# Fitting a minibinder to a MerR family regulator

A lone tryptophan sits on a helix just beyond a run of acidic residues in the target, a MerR family transcriptional regulator from Oenococcus sicerae. An 82-residue minibinder was varied against this protein. All structures and effects on binding were computed rather than measured, and they may be mistaken.

Target sequence: MLSVKDVSKRLHLTAYTIRYYDDQGLFPNTSRDVNNQRQFAEDDLVWIHTIDCFRQAGMTVKELRHYTDLVQSGPSTQAERYQMILKLQKKAVSEMAAIQKRMIVINRKLAFYGQALTSDEKNQS

Starting binder: MSSKLTVFQLKFFVEFFVGAPFGPDEELLEILKKIIKKEIKKAKKAGDDKLAEILKQLEKQVEKVIKNIKKVKKKSKKKKKR

Predicted structure:
């Protein structure tokens, strides 16, 4: 059995993140030892990693709870799971567009200040 | 309803890790293989030969992915001789 610290080390997640995911009901198999400490089986590492991958991809906790319920229900939910992934893709595309617009603003400011600094250095040298 | 892993969840994990040439953690693939082997044992003890066969096919898919990862690593280490 693995402690929260063991899982944290194995998956490179903070103990806070692991406890948060568990508190949100994302882990189906979590148990407690005699000291009321969370304990995990080695098999749980695959599930916990998958949960974190979807969180990093932009699923909200609410969406991920629904997604995990669909996975547990079996192959009949495959079409709905596919639609959830398409929604996640659309969200990621929108975020990429927003980052591109942000970079335009940043690059314009860098160009402005870069020219100003180059002119000042010439005059001071 | 049990929170135990089902064959459908195992198929999902296999599909999740397939086709990611540098994405799958080899350690996690080995854990997944151990899980499948354990479920094959349970299915055989329960006399569920159909389930055992399905799980053996999943094990073969995981083994193929592990072999391909090792092949890619071996090929990248190969030095030019000629």

Each design was made from the working design, meaning the best so far, and its replacements were kept only if it improved on that parent. Replacements always refer to the binder, and target residues are identified as such.

## The face of the first helix

The starting binder could not be placed reliably on the target, so its contacts were unknown. The first design combined F13K in helix 1 with K38N in helix 2. Predicted affinity was lower. The placement remained uncertain, and neither replacement could be singled out.

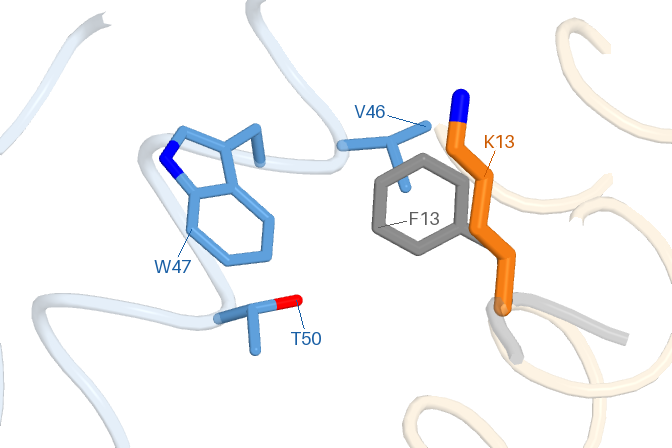
F13K near target V46, W47 and T50, with the old side chain gray, the new one orange and target residues blue. Dashes in these pictures mark polar contacts in a single prediction; the text goes by what most predictions agree on, which may be fewer bonds.

F8L exchanged an aromatic ring in helix 1 for a smaller aliphatic group. Computed binding stayed about level, still without a dependable pose, and F8 remained.

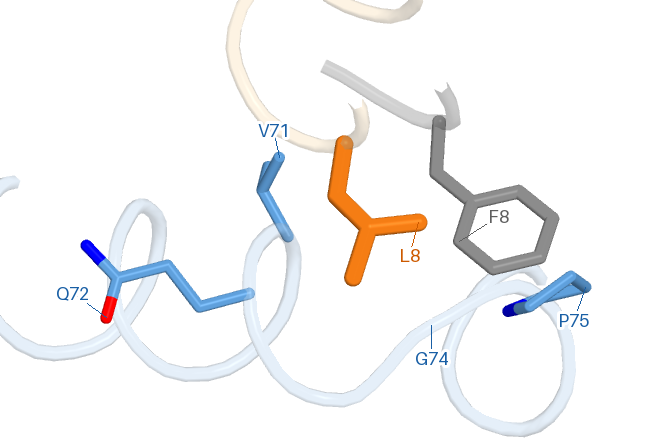
F8L near target V71, Q72, G74 and P75.

Next, S3Y in the N-terminal loop was paired with F13R. The calculation disfavored the pair and again settled on no clear pose. Both designs with a positive charge at position 13 had lost ground, hinting at a nonpolar preference, although each carried a second replacement.

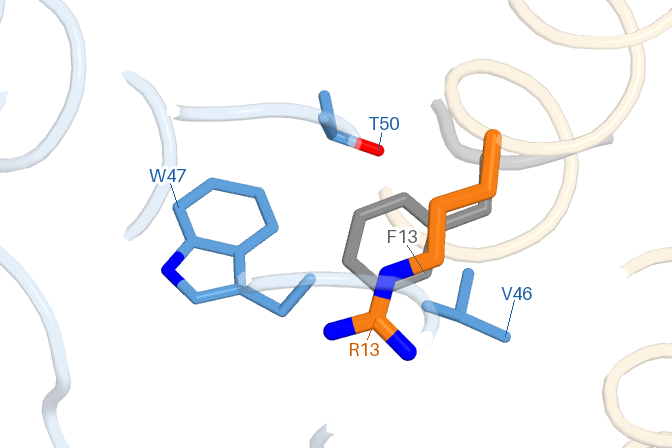
F13R near target V46, W47 and T50.

F8Y added a hydroxyl to the ring at position 8. Predicted affinity was higher, and this became the working design. The binder now had a defined pose, with Y8 lying against target loop residues G74 and P75. Glycine leaves the backbone exposed and proline stacks well with aromatic rings, so a ring with a polar tip may suit this spot better than phenylalanine or leucine.

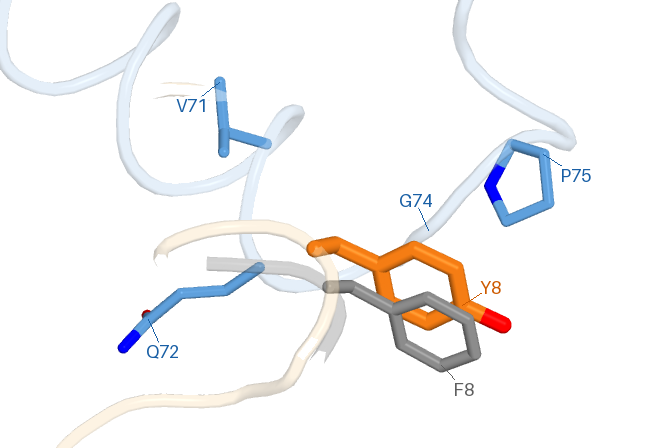
F8Y beside target V71, Q72, G74 and P75.

F16L and I35L were then tried together. F16 had rested on target T50, C53 and F54, and I35 on target D43. Computed binding fell sharply, and the pose became uncertain again. Both replacements preserved hydrophobic character, which suggested a problem of shape at one position or both.

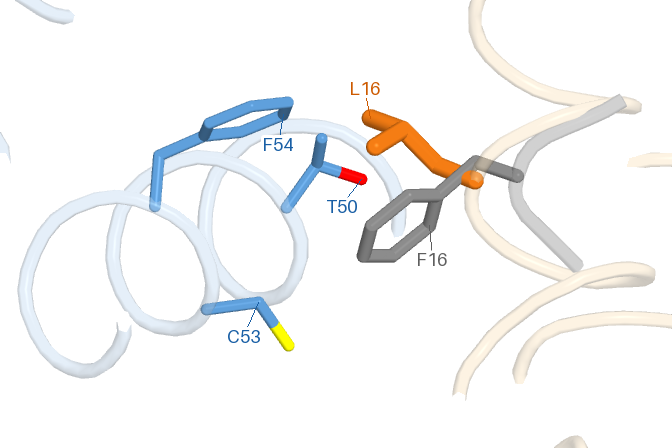
F16L laid onto the earlier pose, beside target T50, C53 and F54.

## The N-terminal loop and the tryptophan's surroundings

L5Y altered a loop residue that had no lasting contact with the target. The calculation favored it, and it was kept. Y5 lay against target W47 and hydrogen-bonded to the backbone of target D43, while binder K4 gained contact with target D43 and a salt bridge to target D44. Tyrosine probably anchored the loop by serving an aromatic and a polar partner at once.

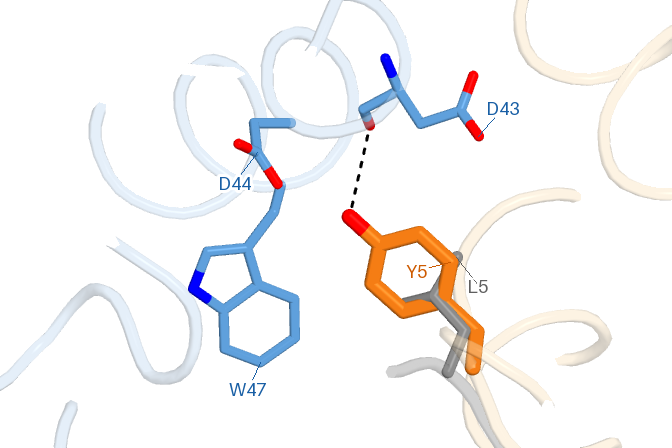
L5Y beside target D43, D44 and W47.

Binder Q9, which touched target Q72, was the site of Q9H. Predicted affinity was much lower. Histidine reached both W47 and Q72 of the target, but binder K4 lost its packing against target D43 and D44, and binder F17 left target H49. The rigid ring may have been accommodated at the expense of the wider interface.

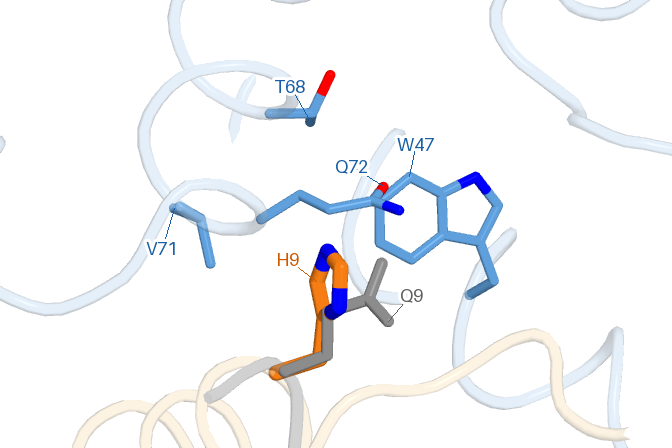
Q9H among target W47, T68, V71 and Q72.

The next design joined K4R with F13M. K4 had formed the salt bridge to target D44, and F13 had covered target V46, W47 and T50. Computed binding went up, and both were carried forward. R4 kept the bridge and added hydrogen bonds with target N29, M13 retained target V46 and W47, and binder T6 gained a hydrogen bond to target Q72. Arginine's several hydrogen-bond donors offered a plausible reason, but the two replacements were not separated.

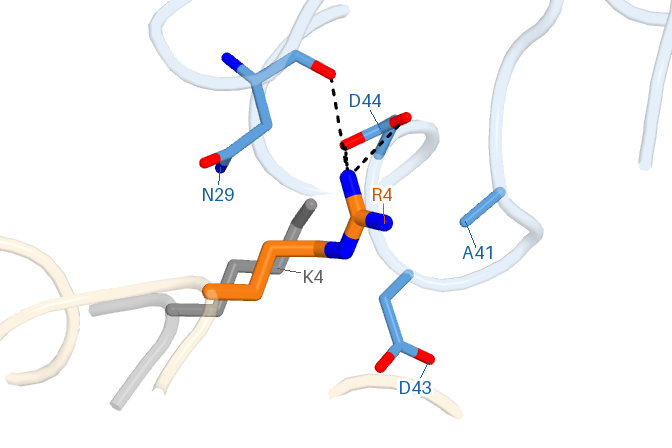
K4R beside target N29, A41, D43 and D44.

## The paired helices

K38L removed a lysine in helix 2 that formed a salt bridge with target D43. The design was disfavored by the calculation. Leucine made no persistent contact, and the missing charge pair was the likely cost.

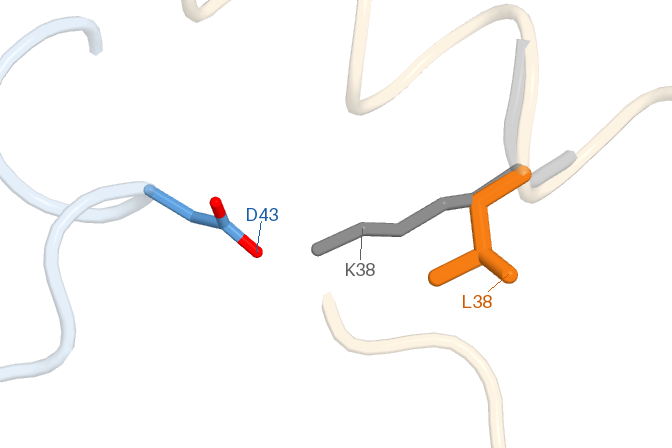
K38L opposite target D43.

F16N put a small amide in place of the ring that met target T50, C53 and F54. Predicted affinity rose, and N16 entered the working design. It touched only T50 and C53 of the target. Elsewhere, binder R4 reached target A41, the hydrogen bond from binder Y5 moved to target D44, and binder K38 lost its salt bridge. The binder may have settled differently, but these contacts did not clearly explain the gain.

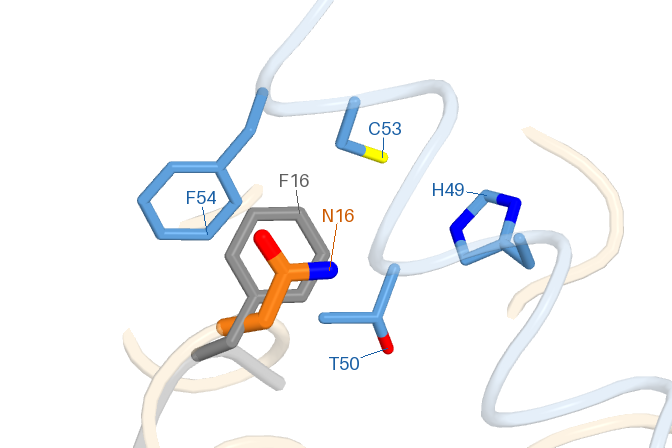
F16N beside target H49, T50, C53 and F54.

By now binder Q9 leaned on target W47 and hydrogen-bonded to target Q72. With Q9T, computed binding went down steeply. Threonine still met W47 but no longer reached Q72, and binder Y5 and T6 lost their respective packing on those two target residues. Taken with the histidine result, this suggested that glutamine's length and flexibility mattered.

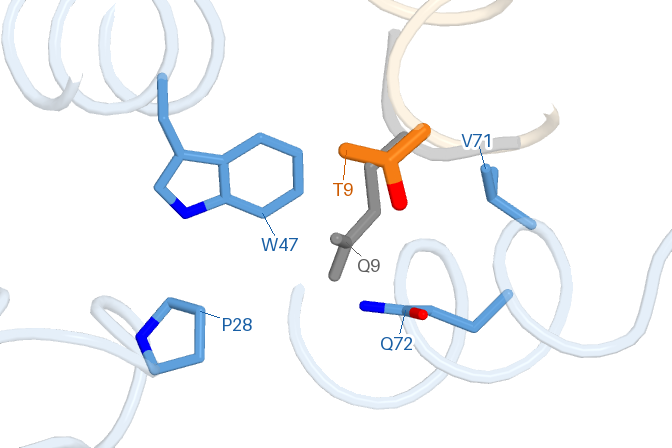
Q9T among target P28, W47, V71 and Q72.

I31N made a helix 2 position polar where isoleucine had fitted against target E42 and V46. The result was lower predicted affinity. Asparagine only grazed target R10, E42 and V46, probably because it lacked the hydrocarbon surface to fill the space.

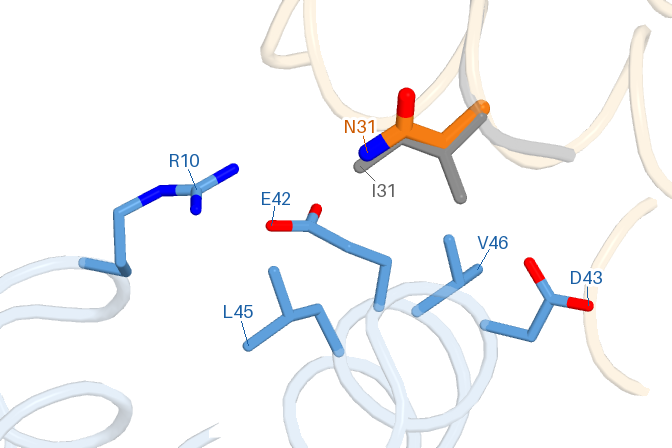
I31N near target R10, E42 and V46.

## The acidic patch and the hydrophobic groove

R4K and Y5L together restored the original loop. R4 had engaged target N29, A41 and D44, and Y5 had engaged target D43, D44 and W47. The calculation strongly disfavored the reversal. K4 held only target N29, and L5 merely brushed target P28 and W47. Binder K38 regained its salt bridge, but this apparently could not offset the loop's release from the acidic patch.

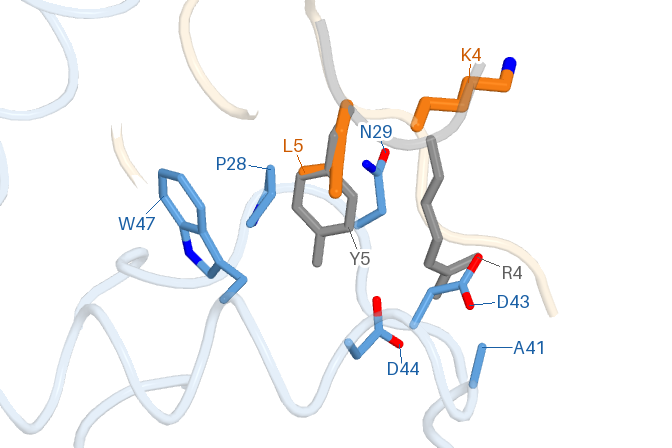
R4K and Y5L near target P28, N29, D43, D44 and W47.

F12R introduced a charge where phenylalanine occupied a groove lined by target W47, T50, F54, Y67, T68 and V71. Predicted affinity was far lower, and no reliable pose remained. Burying arginine means stripping water from its charge, a cost this largely nonpolar groove probably could not repay.

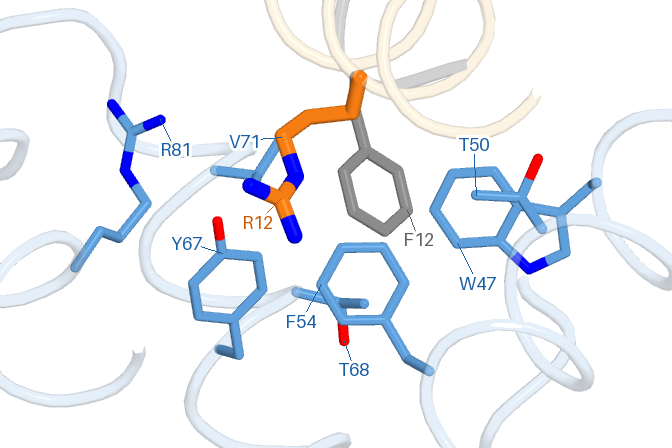
F12R laid onto the earlier pose, among target W47, T50, F54, Y67, T68 and V71.

I35N replaced the isoleucine lying against target D43. Computed binding declined, although asparagine kept that contact and binder K38 recovered its salt bridge. The contacts left this unexplained, though asparagine's poor helix-forming tendency may have contributed.

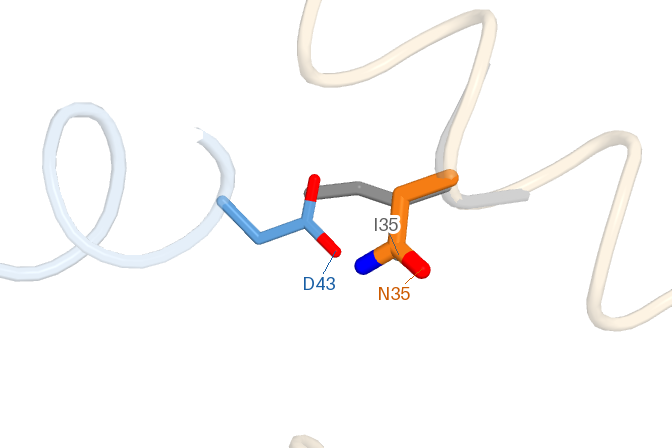
I35N beside target D43.

R4F substituted an aromatic ring for the arginine bonded to target N29 and D44. A large drop in predicted affinity followed. Phenylalanine made only glancing contact with target N29, presumably because its side chain could supply neither charge nor hydrogen bonds.

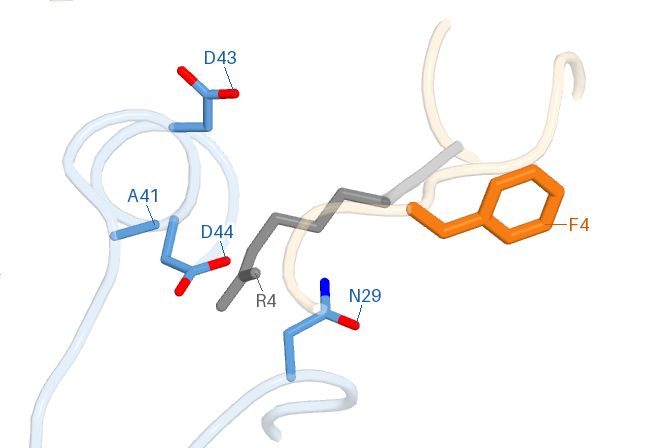
R4F near target N29, A41, D43 and D44.

Y5F, L32F and I35V came in one design. Y5 had hydrogen-bonded to target D44, while L32 touched target V46 and I35 touched target D43. The combination was heavily disfavored by the calculation. F32 and V35 kept those partners, whereas F5 retained only target W47. Loss of the tyrosine hydroxyl was a reasonable suspect, though its effect was not isolated.

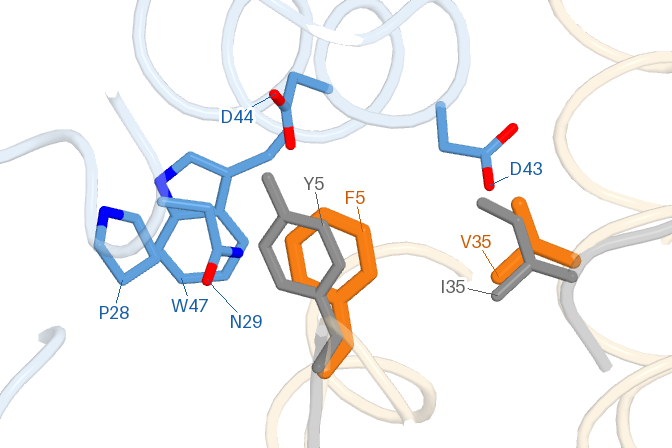
Y5F and I35V near target D43, D44 and W47.

Another design combined T6S, F12M and K38R. T6 had hydrogen-bonded to target Q72, F12 had filled the groove, and K38 had scarcely reached target D43. Computed binding increased, and all three were kept. S6 preserved its hydrogen bond, M12 met the same groove residues as phenylalanine, and R38 formed a salt bridge with target D43, although binder Q9 lost its hydrogen bond to target Q72. The new bridge or methionine's adaptable shape may have helped, but credit could not be assigned.

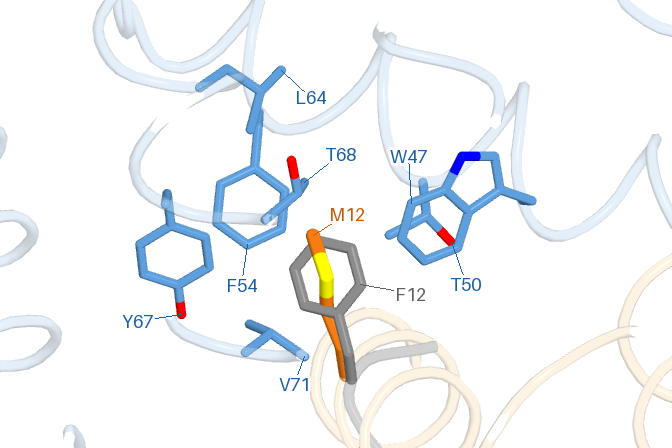
F12M among target W47, T50, F54, Y67, T68 and V71.

E59L changed a helix 3 residue with no sustained target contact. Predicted affinity was essentially unchanged, and E59 stayed. Leucine also found no partner, as expected for a position away from the interface.

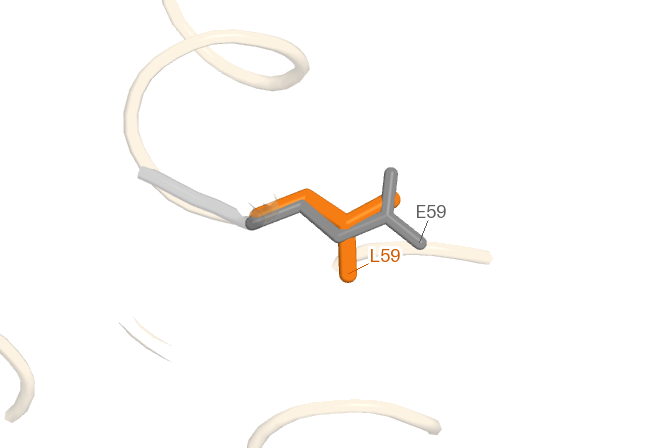
E59L, with no target residue close enough to be drawn.

## The interface as a whole

The best design carried K4R, L5Y, T6S, F8Y, F12M, F13M, F16N and K38R. Its predicted affinity was far higher than that of the start, and its interface was modelled with confidence.

Final binder: MSSRYSVYQLKMMVENFVGAPFGPDEELLEILKKIIKREIKKAKKAGDDKLAEILKQLEKQVEKVIKNIKKVKKKSKKKKKR

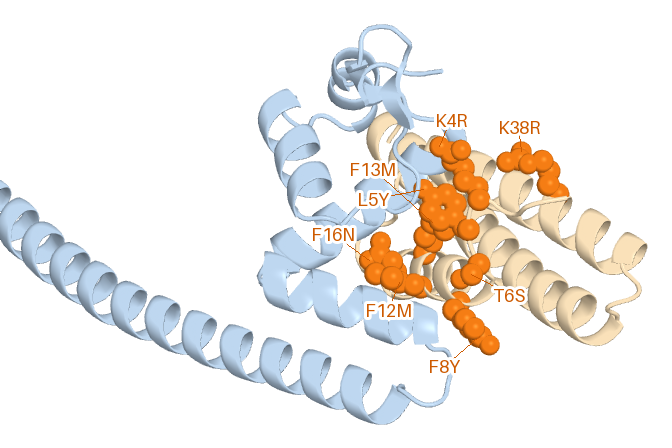
The final complex, with the target pale blue, the binder pale orange and side chains that differ from the start as orange spheres.

The predictions favored a nonpolar center on helix 1, with methionine or phenylalanine at binder position 12 in the groove and at position 13 over target V46 and W47. Around that center they preferred tyrosine at 8 against target G74 and P75, glutamine at 9 between target W47 and Q72, and asparagine over phenylalanine at 16.

At the target's acidic patch, the calculation favored arginine at binder position 4, tyrosine at 5 to link target D44 and W47, and a positive side chain at 38, supported by isoleucines at 31 and 35. The choices to avoid, by the same predictions, were a positive charge at 12 and probably 13, histidine or threonine at 9, asparagine at 31 or 35, and purely nonpolar side chains at 4, 5 or 38.